A tryptophan on a short strand marks this site, beside a loop and a largely helical surface. The target is the chloroplastic 30S ribosomal protein 3 from Chattonellaceae, and the binder is a nanobody. All structures and binding outcomes here are computational estimates, and none has been measured.

Target: MSKFYFKVVWLKYCIGISVDKKLKNSYRVPITSFYFWPRVDGWKLLKHELELKPWLSERERVTILNGYTRIISIWKDCLEQVDYFDINSFEKDLNFTLVAID

Starting nanobody: EVQLLESGGGLVQPGGSLRLSCAASGRISDFNLMAWFRQAPGKERELVSEIFLLGGSNYADSVKGRFTISRDNSKNTLYLQMNSLKPEDTAVYYCNALRLDDDGVYAYWGQGTLVTVSS

Predicted complex (target, then binder):
């Protein structure tokens, strides 16, 4: 089970993502700010923020950044595709919660 | 600007192997995510495999253990090694790349290469 949990604000013109770390016993602690794409380069800002957290390993930073990229990719596909994206199958590989949908 | 060109498709018998290539006209180190999709006749396009800029890859359940995605940044080429091919793998395979930039998200697609698995 992933130890990171993505909170997603899914809007028509932008997507906001922040990350929680899952602790044992179901506790979650926020570890990043919300970054809204594409209003800012959220991937580079997130990468910089994670590098300032010495208690995260390189593997953990990569895991978070890959998840961020994947969520943005899916959001982009949903906006442009005529084919349906099954949001339930999307949760299968990523821990995220839709906080708001436009 | 960036163009993706697939090659390596063809006719192969069940149990055989093929290696697909996707040559990029620009640097593939600029893409946050690259992927292979496929579309069989009468079916929707589906994700086969993906590989991230910082490392890591994912596979559709139907191809796990048989297909391997890889890339070579020096050759600006994405690969898909397909082993133990089945008739169900028959499809047009598409290369896909995603670049996250400060002004948007840019997606690029190849034209596709046909893979036919039959005796």
């Amino acid at each position: 089970m992933s130890k990171f949990y993505f909170k997603v604000v899914w809007l028509k013109y932008c997507i906001g993502i922040s990350v929680d770390k899952k602790l044992k016993n179901s506790y979650r602690v926020p570890i990043t700010s919300f970054y809204f794409w594409p209003r800012v380069d959220g991937w580079k800002l997130l990468k910089h923020e994670l590098e300032l957290k010495p208690w995260l390993s390189e593997r953990e930073r990569v895991t978070i950044l890959n998840g961020y990229t994947r969520i943005i990719s899916i959001w982009k596909d949903c906006l442009e595709q005529v084919d349906y994206f099954d949001i339930n199958s999307f949760e299968k590989d990523l821990n995220f919660t839709l906080v708001a949908i436009d | 600007e960036v163009q993706l060109l697939e090659s390596g498709g063809g006719l192969v018998q069940p149990g055989g192997s093929l290696r697909l290539s996707c040559a990029a006209s620009g640097r593939i180190s600029d893409f946050n995510l690259m992927a292979w999709f496929r579309q069989a006749p009468g079916k929707e396009r589906e994700l086969v495999s993906e590989i991230f800029l910082l490392g890591g890859s994912n596979y559709a359940d139907s191809v796990k253990g048989r297909f391997t995605i890889s890339r070579d940044n020096s050759k600006n080429t994405l690969y898909l090694q397909m082993n133990s091919l089945k008739p169900e793998d028959t499809a047009v395979y598409y290369c896909n790349a995603l670049r996250l930039d400060d002004d948007g998200v840019y997606a690029y697609w190849g034209q596709g290469t046909l893979v036919t698995v039959s005796s």

Numbering is sequential along each chain. Every mutation is made in the binder, on the best design so far, called the parent sequence.

## Trial 1

Is binding preserved, improved, or reduced following Gly56 to Arg and Leu98 to His?

Prediction: Greatly reduced. No reliable pose emerges. In the parent sequence, Gly56 in CDR2 has no steady partner, while Leu98 in CDR3 rests against target Ser73, where polar histidine may fit poorly. Both mutations are dropped.

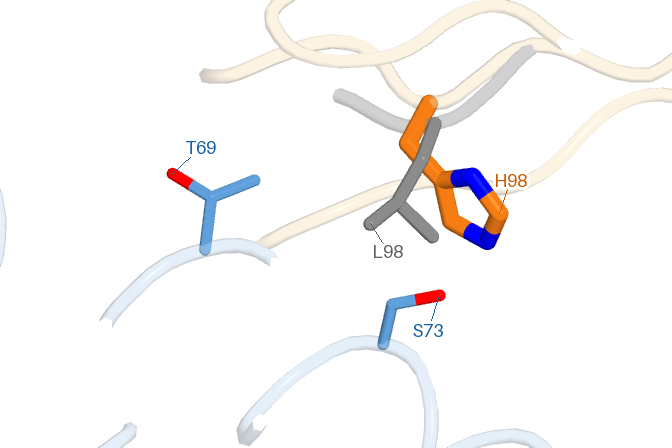
Leu98 to His on the parent pose near target Thr69 and Ser73, with the old side chain gray, the new orange and the target blue. The close-ups each come from a single predicted structure, whose polar contacts are dashed; the text goes by what most predictions agree on, which may be fewer bonds.

## Trial 2

Would Leu33 to Tyr, Leu100 to Val and Val105 to Glu be a gain or a loss?

Prediction: A large loss, with no credible pose. Leu33 in CDR1 meets target Thr69, while Leu100 and Val105 in CDR3 share target Trp37 and Ile72. Shortening one and charging the other plausibly disrupts this hydrophobic cluster. The parent sequence stays.

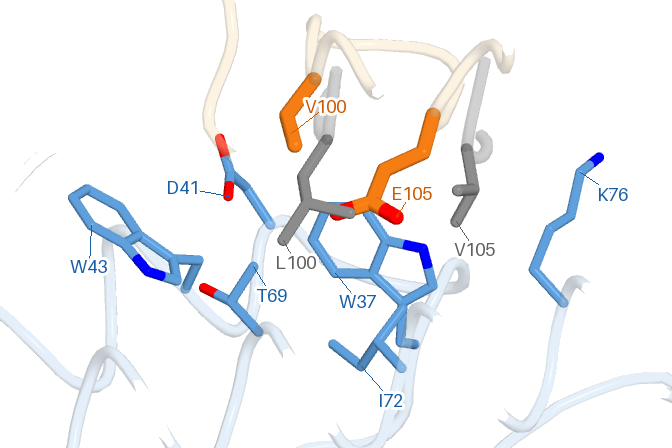
Val105 to Glu and Leu100 to Val on the parent pose near target Trp37, Trp43 and Ile72.

## Trial 3

With Phe52 to His and Leu100 to Val, is binding increased, decreased, or unchanged?

Prediction: Sharply decreased, and the placement is uncertain. Phe52 in CDR2 covers target Asn66, Thr69 and Arg70, and Leu100 reaches target Trp43. Both replacements offer less nonpolar surface, and neither is kept.

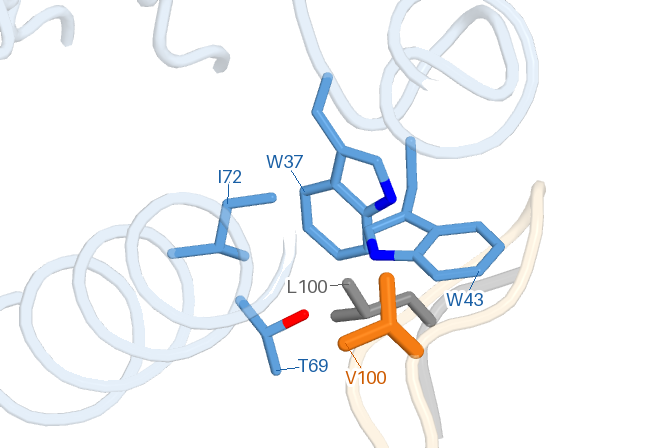
Leu100 to Val near target Trp37, Trp43 and Ile72.

## Trial 4

Do Leu33 to Arg and Leu98 to Phe damage binding?

Prediction: They don't; binding improves greatly. Where leucine reaches only target Ser73, Phe98 also spans Thr69 and Ile72, suggesting that the broad ring covers the helix better. Arg33 keeps target Thr69 and adds Ser73, so either mutation may contribute. This becomes the parent sequence.

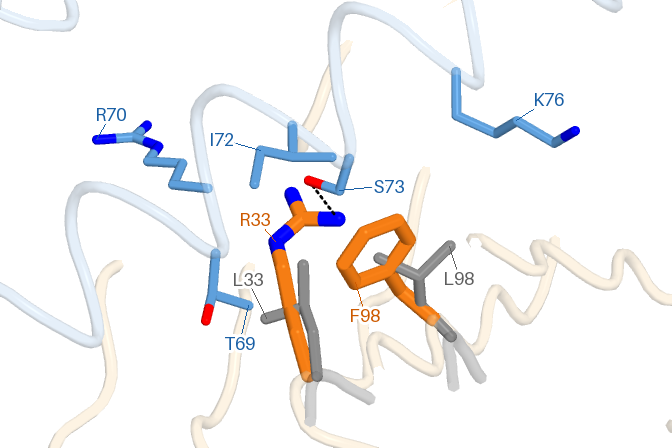
Leu98 to Phe and Leu33 to Arg near target Thr69, Ile72 and Ser73.

## Trial 5

How do Glu50 to Asp, Gly55 to Ala and Phe98 to Asn change binding?

Prediction: They erode it severely, leaving no dependable pose. In CDR2, shorter aspartate may strain Glu50's salt bridge with target Arg70, and alanine may disturb Gly55's backbone hydrogen bond to target Asn66. The ring at 98 also goes. All are discarded.

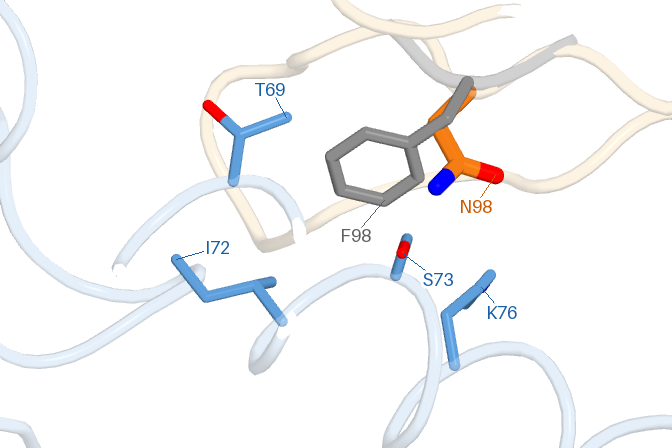
Phe98 to Asn on the parent pose near target Thr69, Ile72 and Ser73.

## Trial 6

Is binding preserved, improved, or reduced following Arg33 to Leu, Leu100 to Ile and Ala107 to Ser?

Prediction: Improved. Ala107 in CDR3 only grazes target Lys76 and Glu80, whereas serine's hydroxyl allows a hydrogen bond to Asp77. Ile100 keeps both target tryptophans and trades Ile72 for Thr69. Leu33 gives up target Ser73, and Phe98 gains target Lys76. Credit cannot be divided, but arginine at 33 appears dispensable. This is the new parent sequence.

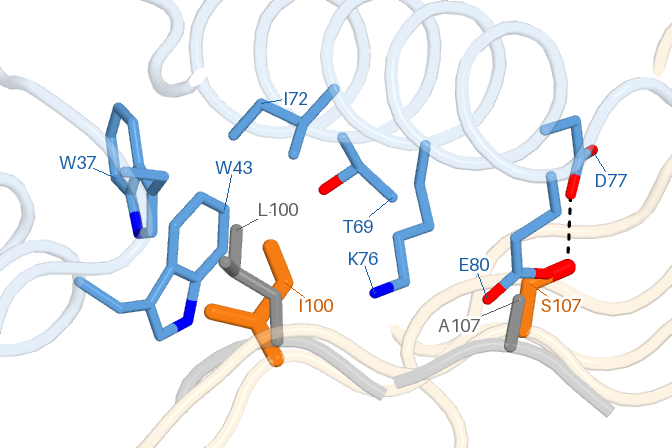
Leu100 to Ile and Ala107 to Ser near target Trp37, Trp43 and Asp77.

## Trial 7

Would Phe98 to Leu and Gly104 to Ala be a gain or a loss?

Prediction: A heavy loss, without a trustworthy pose. Leucine probably cannot match the ring's reach from target Thr69 to Lys76. Gly104 only brushes target Pro38, but alanine may restrict CDR3's shape. Neither is retained.

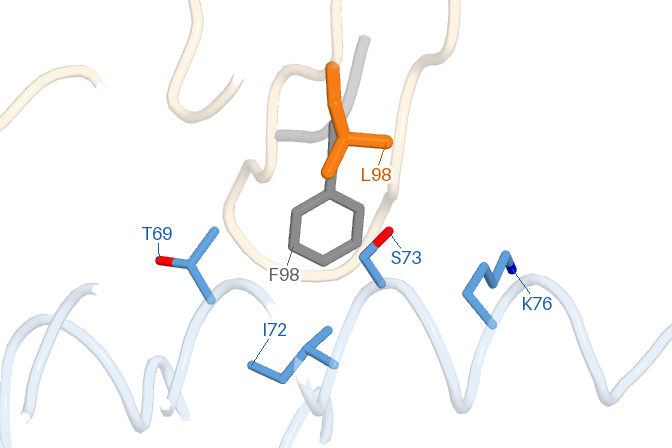
Phe98 to Leu near target Thr69, Ile72, Ser73 and Lys76.

## Trial 8

With Asn58 to Trp and Phe98 to Ser, is binding increased, decreased, or unchanged?

Prediction: Greatly decreased, and no clear pose forms. Serine is likely too small to cover the helix as Phe98 does. Tryptophan adds bulk in CDR2, where Asn58 just skims target Arg70. The parent sequence stands.

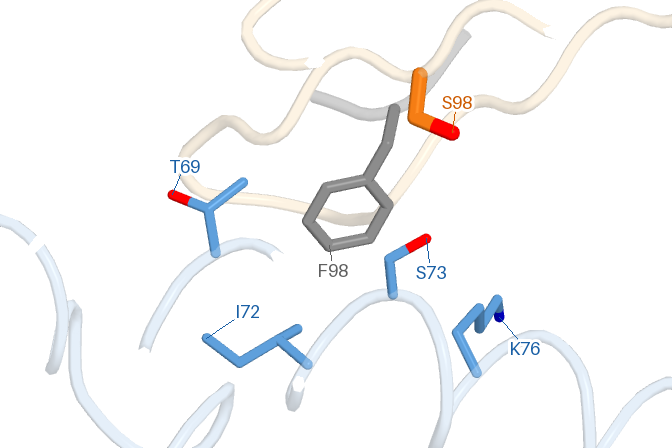
Phe98 to Ser near target Thr69, Ile72, Ser73 and Lys76.

## Trial 9

Do Phe52 to Tyr, Asn58 to Asp and Val105 to Gln damage binding?

Prediction: They do; binding suffers badly. Tyr52 loses target Thr69, Asp58 has no steady partner, and framework Trp109 leaves target Val82. Gln105 hydrogen-bonds to target Trp37 but lacks valine's backbone bond to Lys76. The added polarity apparently fails to repay these losses, and all are dropped.

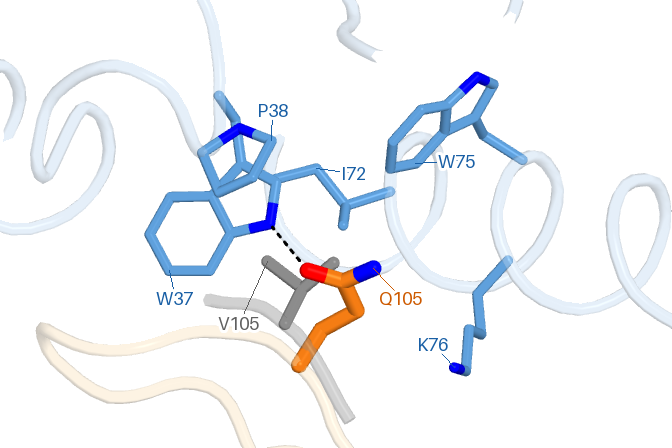
Val105 to Gln near target Trp37, Ile72 and Lys76.

## Trial 10

How do Phe52 to Leu and Gly55 to Thr change binding?

Prediction: They weaken it drastically, and the pose is unresolved. Leucine removes the flat ring lying over target Asn66, Thr69 and Arg70. Branched threonine may distort the backbone that bonds to Asn66. Neither carries forward.

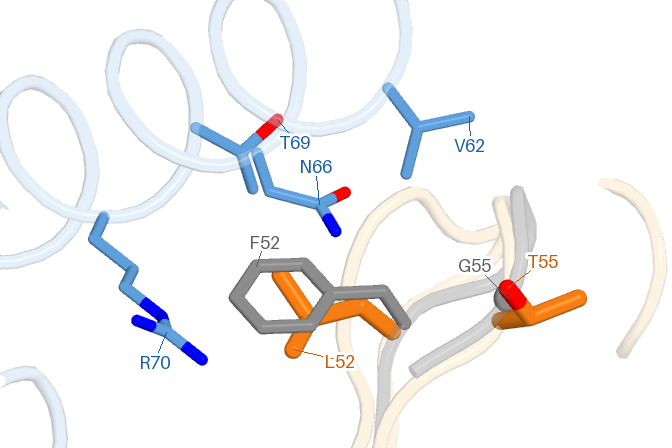
Phe52 to Leu and Gly55 to Thr near target Asn66, Thr69 and Arg70.

## Trial 11

Is binding preserved, improved, or reduced following Phe98 to Leu and Ile100 to Leu?

Prediction: Strongly reduced. Leu98 retains only target Ser73, while Leu100 keeps isoleucine's partners and adds target Ile72. Ser107's bond to target Asp77 and Trp109's contact with target Val82 disappear. Since Leu100 is also present in the Trial 4 gain, the missing ring is the likelier cause. The parent sequence remains.

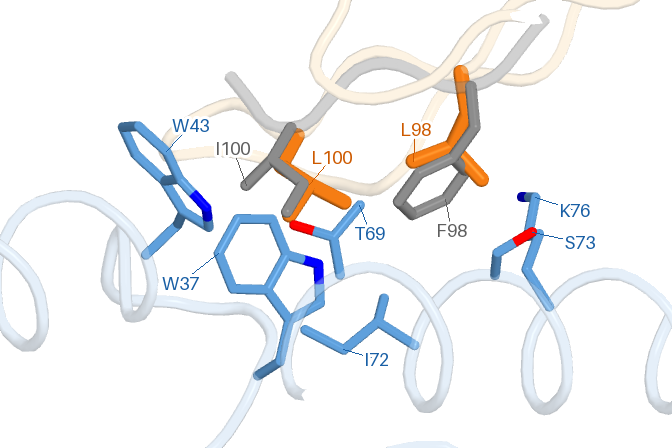
Ile100 to Leu and Phe98 to Leu near target Trp37, Trp43, Ile72 and Ser73.

## Trial 12

Would Asn58 to Tyr, Phe98 to Trp and Ile100 to Phe be a gain or a loss?

Prediction: A large loss, with no convincing placement. Every side chain grows. Positions 98 and 100 both meet target Thr69, so larger rings may crowd each other. All are set aside.

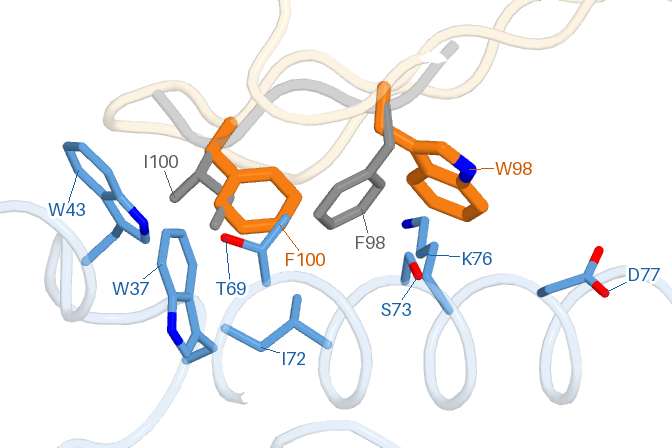
Ile100 to Phe and Phe98 to Trp near target Trp43, Thr69 and Ile72.

## Trial 13

With Phe98 to Tyr, Ile100 to Gln and Ser107 to Asp, is binding increased, decreased, or unchanged?

Prediction: Steeply decreased, with no reliable pose. Tyrosine and glutamine bring polar groups to a largely hydrophobic contact, and Asp107 may repel target Asp77, serine's former partner. None is kept.

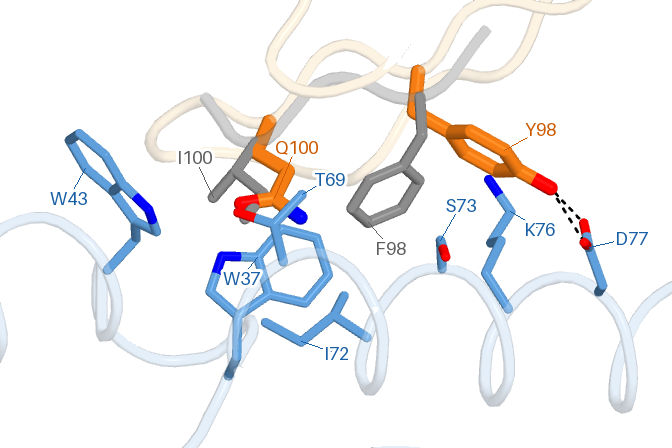
Phe98 to Tyr and Ile100 to Gln near target Trp37, Trp43 and Ile72.

## Trial 14

Do Asn96 to Ala and Gly104 to Ala damage binding?

Prediction: They do; binding suffers greatly. Position 96 loses its faint contact with target Asp77, and 104 moves from target Pro38 toward Glu80. As the pose shifts, Phe52 loses target Arg70 and Phe98 loses target Thr69 and Ile72, though Ile100 gains contacts. These peripheral residues may help shape CDR3. The parent sequence stays.

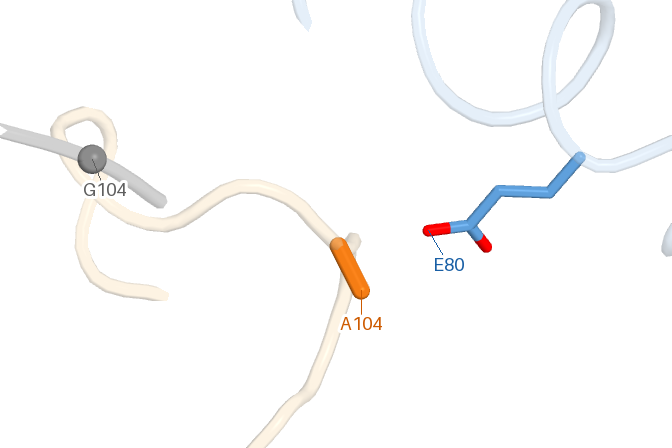
Gly104 to Ala near target Glu80, with the parent binder laid onto the new pose.

## Trial 15

How do Asp102 to Glu and Gly104 to Ser change binding?

Prediction: They erode it badly. Despite their like charges, Asp102 in CDR3 shares a backbone hydrogen bond with target Asp41. Glu102 bonds to target Trp37 instead, which Ser104 grazes. Phe52 loses target Thr69 and Val105 loses target Ile72, suggesting a less snug fit. Both mutations are discarded.

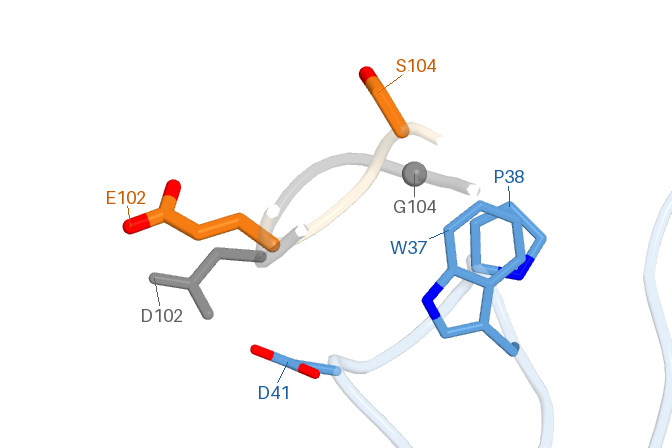
Asp102 to Glu and Gly104 to Ser near target Trp37, Pro38 and Asp41.

## Trial 16

Is binding preserved, improved, or reduced following Asn32 to Tyr, Leu54 to Gln and Phe98 to His?

Prediction: Greatly reduced, leaving the pose uncertain. Leu54 in CDR2 lies against hydrophobic target Val62 and Leu65, which probably suit glutamine poorly. Histidine makes 98 more polar, and tyrosine adds bulk in CDR1, where Asn32 skims target Trp43 and Thr69. All are dropped.

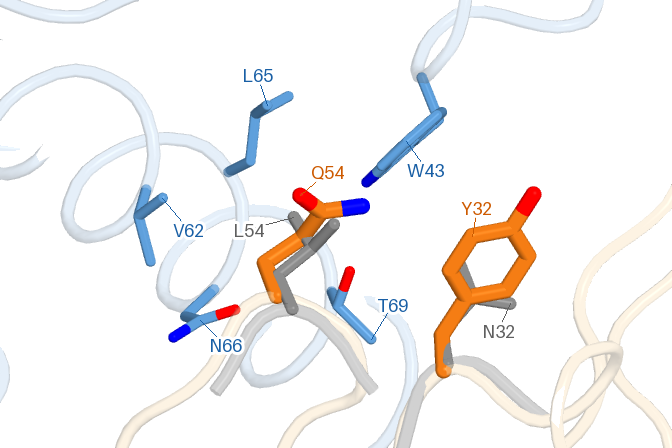
Leu54 to Gln and Asn32 to Tyr near target Trp43, Val62 and Leu65.

## Trial 17

Would Ile100 to Met, Val105 to Ala and Ser107 to Lys be a gain or a loss?

Prediction: A loss. Met100 adds target Ile72 as Ala105 gives it up, and Lys107 forms a salt bridge with target Asp77 and a hydrogen bond to Ser73. However, Leu33, Phe98 and Trp109 lose target Thr69, Lys76 and Val82, respectively. Lost packing may outweigh the charge pairing, and the parent sequence stands.

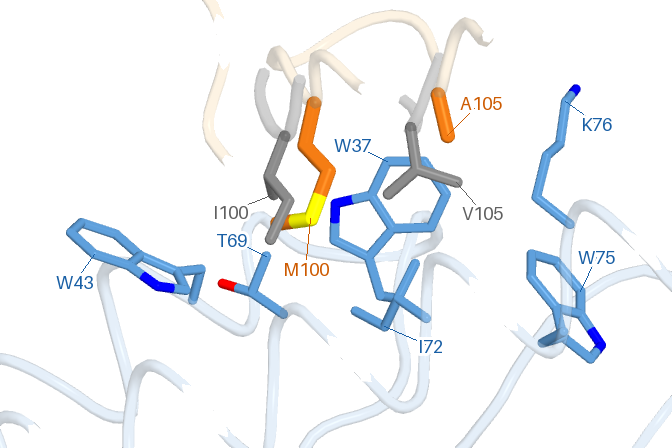
Ile100 to Met and Val105 to Ala near target Trp37, Ile72 and Lys76.

## Trial 18

With Asn32 to Pro, Leu54 to Ala and Ser107 to Thr, is binding increased, decreased, or unchanged?

Prediction: Sharply decreased, with no credible pose. Alanine likely falls short of target Val62 and Leu65, proline may bend CDR1, and threonine may hinder the bond to target Asp77. None is retained.

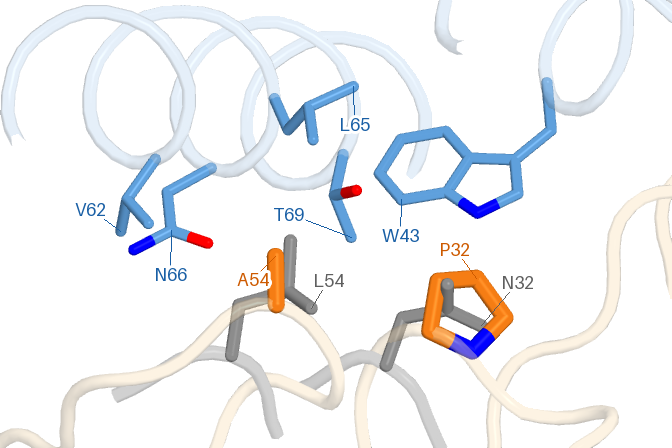
Leu54 to Ala and Asn32 to Pro near target Trp43, Val62 and Leu65.

## What the target wants

The best design comes from Trial 6 and carries Leu98 to Phe, Leu100 to Ile and Ala107 to Ser. It is predicted to bind far better than the start, with a moderately confident interface.

Final nanobody: EVQLLESGGGLVQPGGSLRLSCAASGRISDFNLMAWFRQAPGKERELVSEIFLLGGSNYADSVKGRFTISRDNSKNTLYLQMNSLKPEDTAVYYCNAFRIDDDGVYSYWGQGTLVTVSS

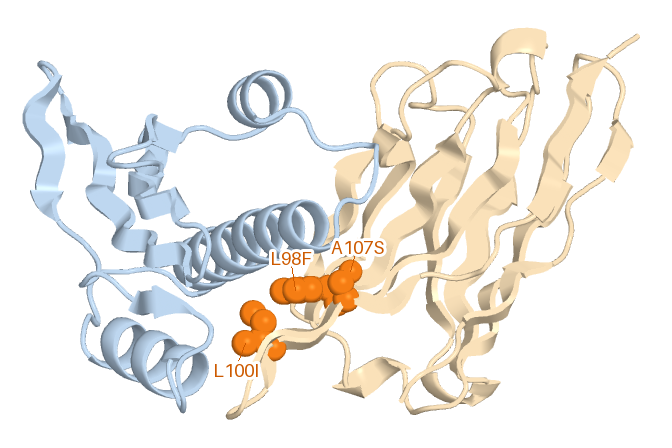
The final complex, with the target pale blue, the binder pale orange and side chains that differ from the start as orange spheres.

The predictions favor nonpolar coverage of the target helix, with binder Phe98 across Thr69, Ile72, Ser73 and Lys76, and binder Phe52 across Asn66, Thr69 and Arg70. They favor medium aliphatic side chains nearby: Ile100 and Val105 at the target's tryptophan patch, and Leu54 against target Val62 and Leu65. Polar links complete the modelled interface, from binder Glu50 to target Arg70, Ser107 to Asp77, and the backbones of Gly55, Asp102 and Val105 to Asn66, Asp41 and Lys76.

The predictions disfavor replacing either phenylalanine, shrinking the aliphatic residues or making them polar, and adding side chains at Gly55 or Gly104. Because every trial combines mutations, each of these preferences is an inference.